User: The target is a MORN repeat protein from Neisseria.

Target sequence: MKKYILAACALWFAGQALAADFSGNWGYEQELEDGIYGKYFNIKQSPKYIISGEWNEGRSNGPGGSGKVKGYVKRGKLYLSYCSEGDDSWYTHCPKYEKDRGYFVRRNGQLVEYYSLHGKRNAYRKGDVFTRQKEKAADASE

Starting binder sequence: MLTPEDRRAVARIERYFRENGYSPEEFREARRLLAAASSLPEARRALERMFIRMRLPFSDFREMMAEAEA

Co-folded model of the target and the binder:
């Protein structure tokens, strides 16, 4: 009789679905007429719900930016801050971080952005939806 | 010089900014780009770059243009 094993697996899976783990390579991509626009961050969540990582964003045929991400998770919401490395002006330059004006949640295996509305407190609008990206270790050296 | 149809699309774009919680700075920049554009395609490209540069949700840009051109 393996009934207890099936029940344990279901509880473990349900517990995983309730736990907010934001680690991963997350991306939003949109085809344009003359290229691709992409927003990406590669983040890791510590056991203390502290976030660290890197971001990059830009157009395939246009200006882009990159830098570092930090943040935290509170009550299932991911709060991020960004800084720019190099000469881009997307955010303040590292080590000075710029707080994002919203948060993210995990939903259906995706990372859903909520962007704060101007002039209203605790009012948010759904923004871009990020999907988990596959690791590309083999061609990273090119 | 915009056609009457393009002027209606521009009006819908301005309404989108007013109704969807964009800041005065964001709205002012959008109006500047709209006033400078010679055509709706030019305005579309300028607004696309604006959403990217100002880090606004790109899905909002897509929604806005779909409503404007409906």
């Amino acid at each position: 009789m393996k009934k207890y094993i099936l029940a344990a697996c279901a509880l473990w899976f349900a517990g995983q679905a309730l736990a907010a783990d934001f680690s991963g390579n997350w991306g939003y991509e949109q085809e344009l007429e003359d290229g691709i626009y992409g927003k990406y961050f590669n983040i890791k969540q510590s056991p203390k719900y502290i976030i660290s990582g890197e971001w990059n964003e830009g157009r395939s045929n246009g200006p882009g930016g990159s830098g570092k991400v930090k943040g935290y998770v509170k009550r299932g919401k991911l709060y991020l801050s960004y800084c720019s490395e190099g000469d881009d002006s997307w955010y303040t330059h590292c080590p000075k971080y710029e707080k994002d004006r919203g948060y993210f949640v995990r939903r259906n295996g995706q990372l859903v952005e909520y962007y704060s509305l101007h002039g209203k407190r605790n009012a948010y609008r759904k923004g871009d939806v990020f999907t988990r990206q596959k690791e590309k270790a083999a061609d990273a050296s090119e | 010089m915009l056609t009457p149809e393009d002027r209606r699309a521009v009006a819908r774009i301005e309404r989108y900014f007013r109704e969807n919680g964009y800041s005065p700075e964001e709205f002012r920049e959008a109006r500047r780009l709209l006033a400078a554009a010679s055509s709706l395609p030019e305005a579309r490209r300028a607004l696309e770059r604006m959403f990217i540069r100002m880090r606004l949700p790109f899905s909002d840009f897509r929604e806005m243009m779909a409503e404007a051109e409906a």

All structures and binding outcomes here are computational predictions, and none has been measured.

Is the binder variant Tyr22→Phe + Pro41→Arg + Arg44→Lys + Glu63→Arg likely to harm binding?

Expert: No, it is predicted to help, and it becomes the reference, the design that further edits build on. The contacts explain little. Loop residue 22 still grazes target His118 and now also Arg101. In helix 3, Arg41 brushes target Glu33, a suitable opposite charge, while position 44 makes no lasting contact. Arg63 even brings a like charge near target Arg125.

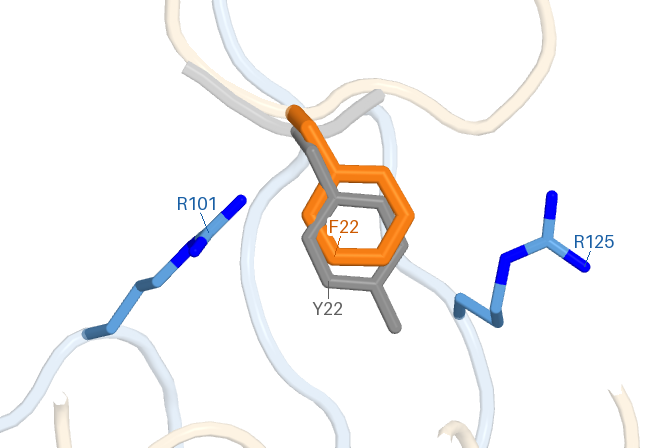
Tyr22→Phe near target Arg101 and Arg125, with the old side chain gray, the new one orange and target residues blue. In every panel, a dashed line is a polar contact in that particular model; the discussion ignores those that don't recur across predictions.

User: Is the interaction likely to be reinforced by Glu48→Arg + Ile52→Thr + Leu56→Met + Arg63→Lys?

Expert: No, it is predicted to be badly undermined, with no reliable bound arrangement. In the reference, helix 3 rests Glu48 on target Leu32 and Ile52 on target Tyr37, Arg59 and Trp90. A smaller, polar threonine may suit that largely aromatic patch poorly, though no edit is isolated.

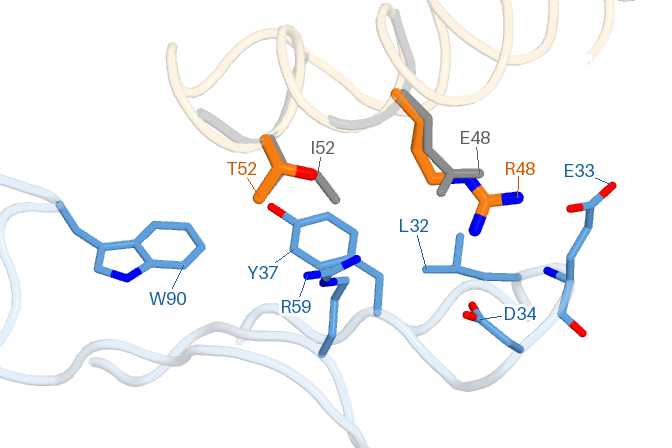
Ile52→Thr and Glu48→Arg overlaid on the reference pose, with target Leu32, Tyr37, Arg59 and Trp90.

User: Is Asp60→Glu better, worse or the same as the reference?

Expert: Worse, by prediction, despite richer local contacts. Asp60, in helix 4, only skims target Tyr115 and Arg125. Glutamate hydrogen-bonds to the first, forms a salt bridge with the second and lies against target Leu117. However, binder Asn20, Pro24 and Pro57 lose packing on target Arg125, His118 and Gly127, respectively. The longer side chain may gain its contacts by shifting the binder at its neighbors' expense.

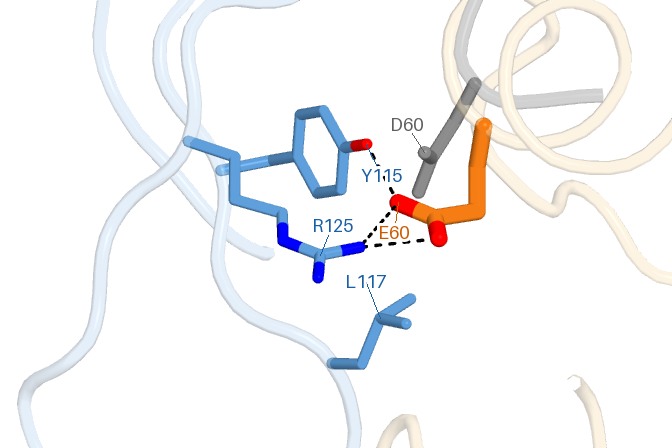
Asp60→Glu with target Tyr115, Leu117 and Arg125.

User: Weaker or stronger with Phe22→Tyr + Arg55→Gly + Phe58→Ala + Ser59→Phe?

Expert: Much weaker, as modelled, and the binder cannot be placed with confidence. Reference Phe58 nestles among target Tyr28, Gln30, Leu32 and Tyr37, while loop residue Arg55 lies on target Trp90 and Tyr91 and pairs with Glu98. Alanine and glycine strip away both large side chains, and Phe59 adds bulk beside the target backbone. Any of these could contribute.

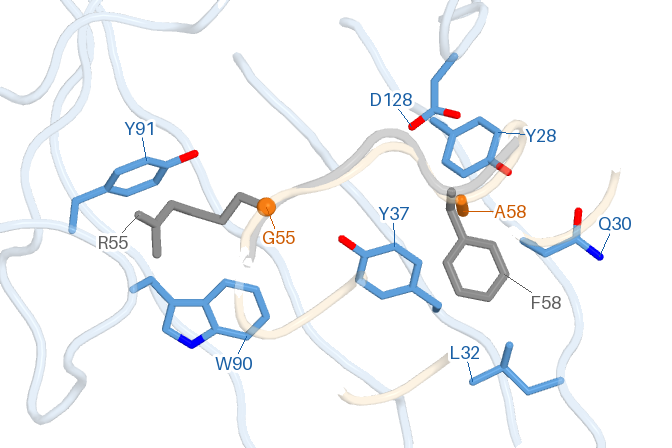
Phe58→Ala and Arg55→Gly overlaid on the reference pose, with target Tyr28, Tyr37, Trp90 and Tyr91.

User: Would Arg12→Lys + Arg49→Gln + Met54→Phe + Arg62→Asn compromise the binder's hold?

Expert: Unlikely; the predicted hold tightens, and this becomes the reference. Gln49 hydrogen-bonds to target Arg59, where arginine had no stable contact, and removing a positive charge there may help. Asn62 keeps the hydrogen bond to target Gln30 with less packing. Positions 12 and 54 stay out of contact. Binder Lys44 and Arg45 also settle against target Glu33, Lys44 with a salt bridge. The credit belongs to the set.

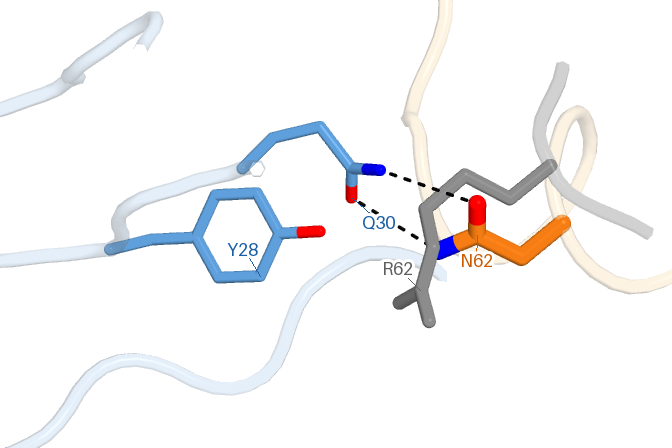
Arg62→Asn with target Tyr28 and Gln30.

User: Is Ser59→Ala likely to be harmful?

Expert: No, it is predicted to be beneficial and is carried into the reference. At this spot in helix 4, serine hydrogen-bonds to the backbone of target Lys126 and Gly127. Alanine gives that up but still sits against Gly127 and keeps its own backbone hydrogen bond to target Asp128. Binder Gln49 and Ile52 also lose contacts, so the contacts do not explain the gain. Alanine may help by favoring the helix and avoiding the cost of pulling a hydroxyl out of water.

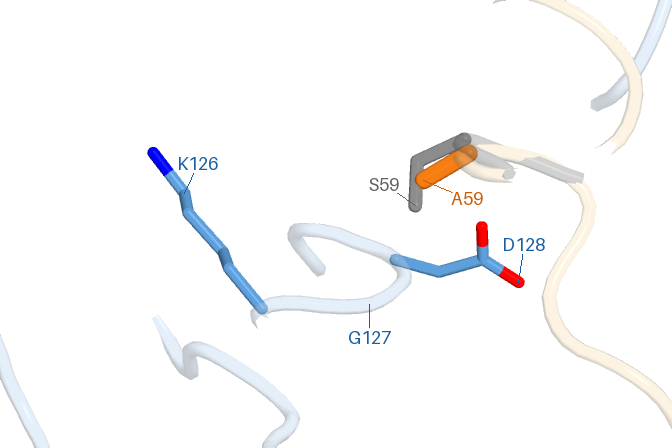
Ser59→Ala with target Lys126, Gly127 and Asp128.

User: Would Phe22→Leu + Glu48→Gln + Gln49→Gly + Ile52→Val reinforce the interaction?

Expert: No, it is likely undermined. Gln48 keeps the contacts with target Leu32 and the Glu33 backbone while removing a charge that faces two acidic residues. Val52 still meets target Tyr37, and positions 22 and 49 remain marginal. Little here accounts for the decline, although glycine and valine could destabilize helix 3.

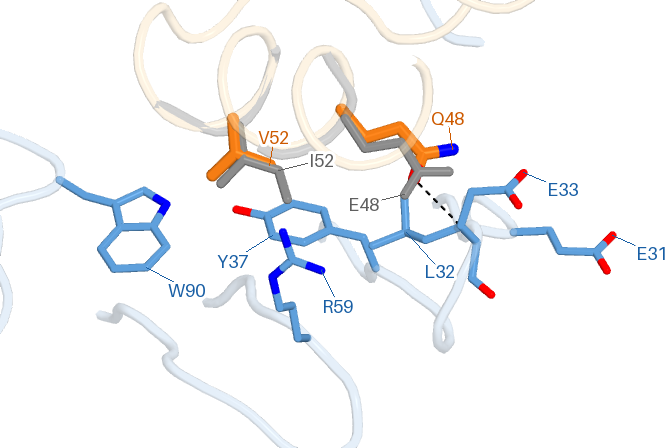
Glu48→Gln and Ile52→Val with target Leu32, Glu33 and Tyr37.

User: How does Pro57→Arg + Asp60→Met + Phe61→Leu + Arg63→Tyr compare with the reference?

Expert: It is predicted to be far worse. Arg57 keeps proline's contacts with target Tyr115 and Gly127 and adds salt bridges to target Asp100 and Glu113. But Met60 trades aspartate's hydrogen bond to target Tyr115 and salt bridge to Arg125 for packing on Leu117. Leu61 and Tyr63 make no lasting contact. Losing those polar links, along with proline's rigidity just before helix 4, may outweigh the new charge pairs.

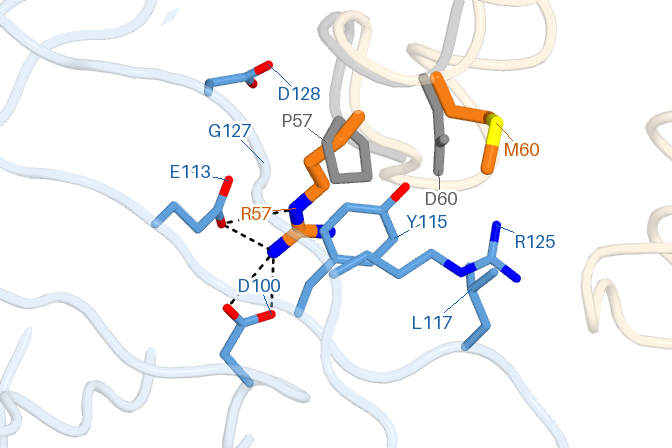
Pro57→Arg and Asp60→Met with target Asp100, Glu113, Tyr115 and Arg125.

User: Weaker or stronger with Gln49→Arg + Ile52→Leu + Arg55→Glu + Phe58→His?

Expert: Much weaker in the prediction, which finds no dependable binding mode. Glutamate cannot reproduce the hydrogen bond that Arg55 donates to the backbone of target Trp90. Histidine is smaller and more polar than Phe58, so it may fit less well against target Tyr28 and Tyr37. Arg49 also returns a positive charge near target Arg59.

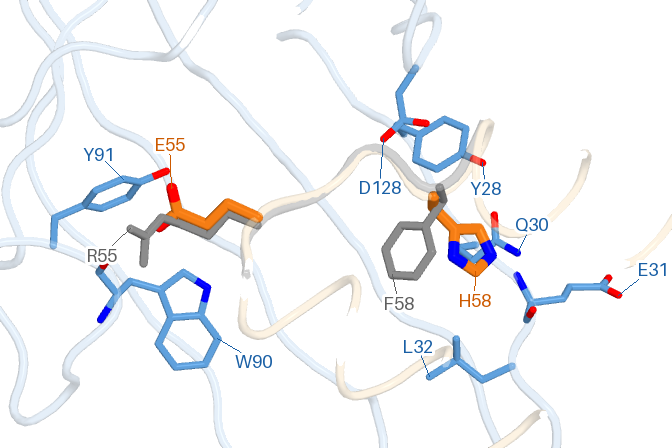
Phe58→His and Arg55→Glu overlaid on the reference pose, with target Tyr28, Gln30, Trp90 and Tyr91.

User: Would Pro57→Leu + Phe58→Leu + Ala59→Lys + Asn62→Glu compromise the hold?

Expert: Yes, probably severely, and no convincing complex emerges. In the reference, binder residues 57 to 59 fit closely against target Tyr115, Gly127 and Asp128, and Asn62 bonds to target Gln30. These edits remove a rigid proline and an aromatic ring and put a long lysine where alanine fits, which may disrupt the whole segment.

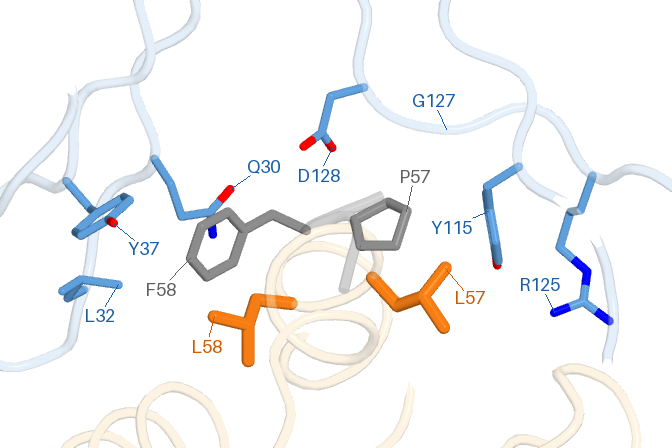
Phe58→Leu and Pro57→Leu overlaid on the reference pose, with target Tyr37, Tyr115, Gly127 and Asp128.

User: Is Gly21→Glu + Gln49→Asp + Ile52→Ser + Arg55→Trp likely to harm binding?

Expert: Yes, it is predicted to be very harmful, leaving the binder's position uncertain. Gly21 makes a backbone hydrogen bond to target His118, possibly using a loop shape that suits glycine. Serine removes most of the surface that Ile52 offers target Tyr37. Tryptophan is large but lacks the charge and flexible reach of Arg55 beside target Trp90.

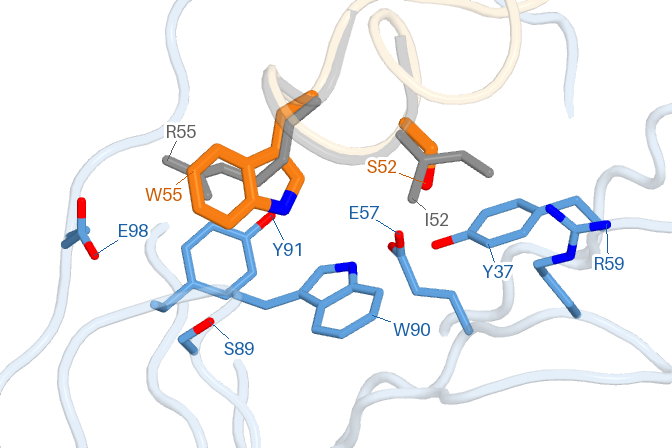
Arg55→Trp and Ile52→Ser overlaid on the reference pose, with target Tyr37, Trp90 and Tyr91.

User: Is the interaction likely to be reinforced by Phe58→Tyr?

Expert: No, it is predicted to weaken. The ring still lies against target Tyr28, Gln30 and Tyr37, and the backbone bond to target Asp128 survives, but contact shifts from target Lys39 to Leu32. The added hydroxyl finds no hydrogen-bond partner. Despite some gains elsewhere, binder Lys44 and Arg45 lose target Glu33. This suggests that even one extra oxygen alters how the binder sits.

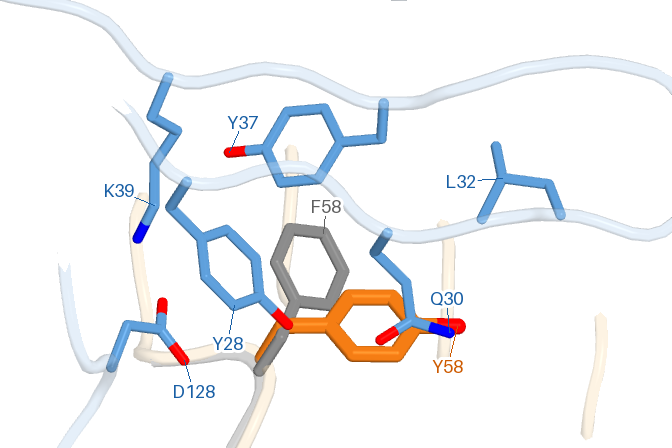
Phe58→Tyr with target Tyr28, Gln30, Leu32, Tyr37 and Lys39.

User: Is Ser23→Thr + Arg41→Gln + Glu48→Met + Leu56→Gln better, worse or the same?

Expert: Far worse, as computed, with no trustworthy placement on the target. In the reference, Arg41 forms a salt bridge with target Glu33, Glu48 hydrogen-bonds to that residue's backbone, and Ser23 touches target His118. Gln41 has no charge and Met48 is a poor hydrogen-bonder, so helix 3 may lose its grip on this acidic loop.

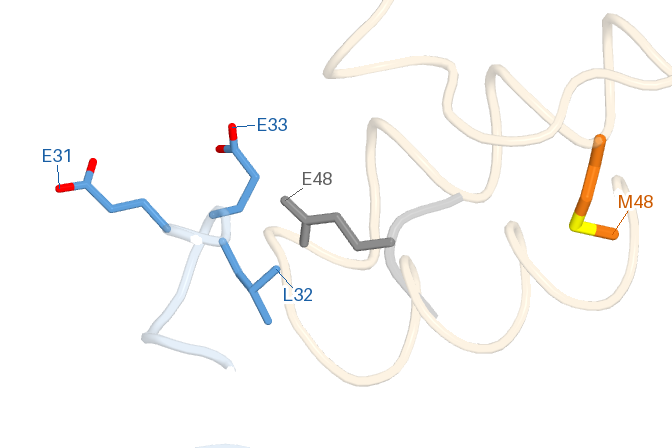
Glu48→Met overlaid on the reference pose, with target Glu31, Leu32 and Glu33.

User: Weaker or stronger with Gly21→Asn + Phe22→Tyr + Ser23→Lys + Phe58→Leu?

Expert: Much weaker, by prediction. Asn21 preserves the backbone bond to target His118 and Tyr22 remains peripheral, but Lys23 puts a positive charge near target Arg101. Leu58 keeps most of phenylalanine's partners yet no longer reaches target Lys39. Repulsion and a less completely filled site are both plausible causes.

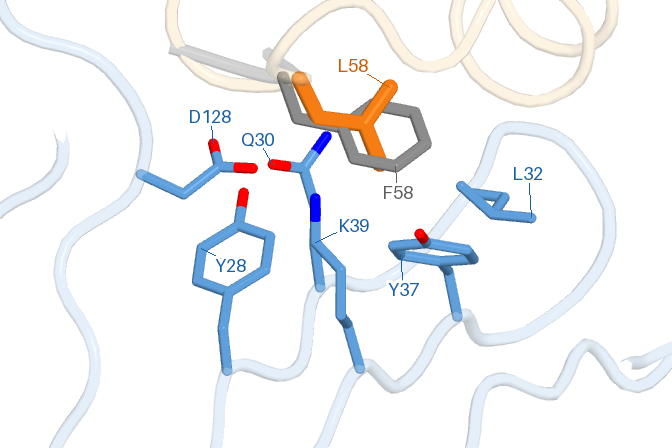
Phe58→Leu with target Tyr28, Gln30, Tyr37 and Lys39.

User: Would Asn20→Phe + Glu48→Pro + Arg55→Ile + Arg63→Leu compromise the hold?

Expert: Yes, the predicted hold suffers greatly, and no reliable pose is found. Proline is likely to distort helix 3 where it meets target Leu32 and Glu33. Isoleucine cannot make the side-chain bond from Arg55 to target Trp90, and Phe20 adds bulk where asparagine fits against target Arg125. Any relief from removing the charge of Arg63 appears insufficient.

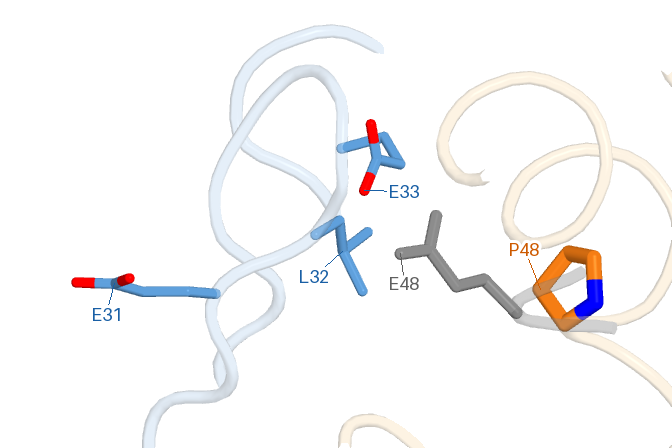
Glu48→Pro overlaid on the reference pose, with target Glu31, Leu32 and Glu33.

User: Is Arg41→Gln + Lys44→Gln + Arg55→Leu + Phe58→Ile likely to be harmful?

Expert: Yes, very harmful in the prediction, with no well-defined complex. The glutamines remove both charges that pair with target Glu33. Leu55 and Ile58 offer shorter, aliphatic side chains to target Trp90, Tyr91, Tyr28 and Tyr37, where the flat groups of arginine and phenylalanine may fit better. The separate costs are unknown.

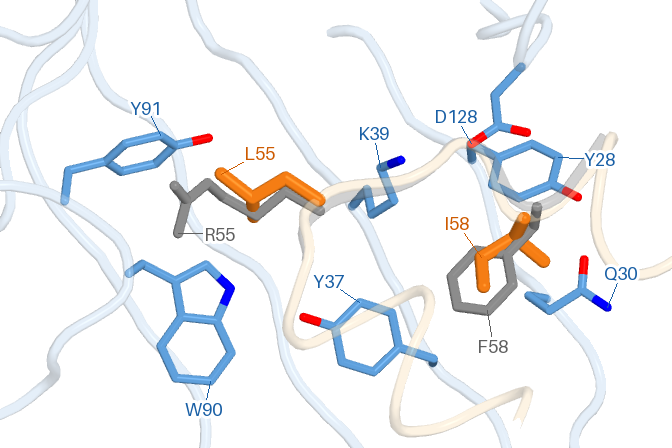
Phe58→Ile and Arg55→Leu overlaid on the reference pose, with target Tyr28, Tyr37, Trp90 and Tyr91.

User: Would Phe22→Gln + Pro24→Lys + Arg45→Tyr + Glu48→Asp reinforce the interaction?

Expert: No, it is likely undermined by a wide margin. Lys24, in helix 2, loses proline's contact with target His118, which Gln22 only grazes, and binder Asn20 loses its backbone bond to target Arg125. Tyr45 lies against target Glu33 and Asp34 but lacks a complementary charge. Asp48 retains the contacts with target Leu32 and the Glu33 backbone. A loosened fit around His118 may be part of the cost.

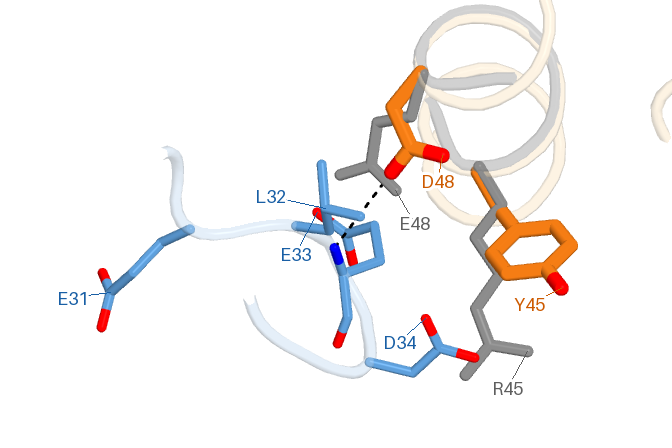
Glu48→Asp and Arg45→Tyr with target Leu32, Glu33 and Asp34.

User: Is Ser23→Gln + Glu26→Leu + Glu48→Tyr + Phe58→Leu better, worse or the same?

Expert: It is predicted to be far worse. Tyr48 gains hydrogen bonds to target Asp34, and Gln23 gains one to the backbone of target Leu117. However, Leu26 forfeits a salt bridge with target Arg101, Leu58 falls short of target Lys39, and binder Gly21 and Pro24 let go of target His118. The new bonds apparently cannot repay those losses.

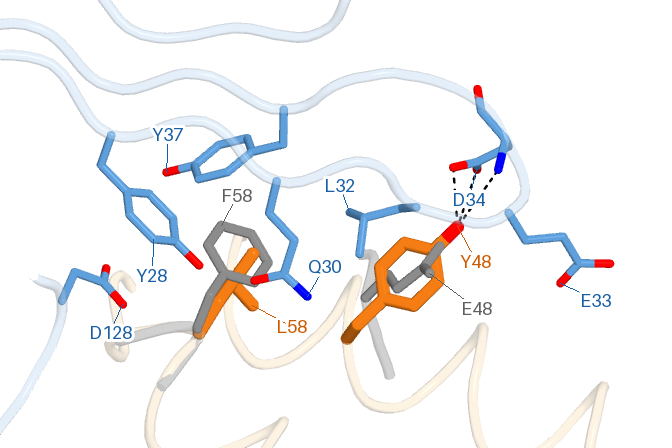
Phe58→Leu and Glu48→Tyr with target Tyr28, Leu32, Asp34 and Tyr37.

User: Which design is best overall?

Expert: The reference that carries Arg12→Lys + Tyr22→Phe + Pro41→Arg + Arg44→Lys + Arg49→Gln + Met54→Phe + Ser59→Ala + Arg62→Asn + Glu63→Arg. It is predicted to bind far better than the start, with a confidently modelled interface.

Its sequence: MLTPEDRRAVAKIERYFRENGFSPEEFREARRLLAAASSLREAKRALEQMFIRFRLPFADFNRMMAEAEA

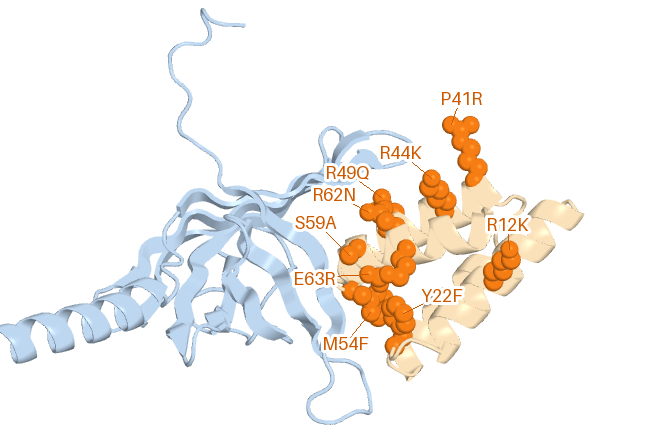
The whole final complex, with the target pale blue, the binder pale orange and side chains that differ from the start as orange spheres.

User: What does this target want from a binder?

Expert: The predictions favor a close fit at the start of helix 4: phenylalanine at 58 against target Tyr28, Gln30, Tyr37 and Lys39, a small alanine at 59 beside target Gly127, and aspartate at 60 for target Tyr115 and Arg125. Single edits support these choices over tyrosine, serine and glutamate, respectively.

The remaining preferences are inferred from contacts and grouped edits. They include a rigid Pro57 on target Tyr115, Arg55 on target Trp90 and Tyr91, a hydrophobic Ile52 on target Tyr37, and a polar Asn62 for target Gln30. Positive side chains at 41, 44 and 45 suit target Glu33, with Glu48 bonding to its backbone. Binder residues 20 to 24 fit against target Arg125 and His118, and the acidic Glu26 pairs with target Arg101.

The predictions disfavor variants that replace Arg55 or Phe58, add bulk at 59, put glycine or proline in the middle of helix 3, or gain new contacts while loosening the fit around target His118.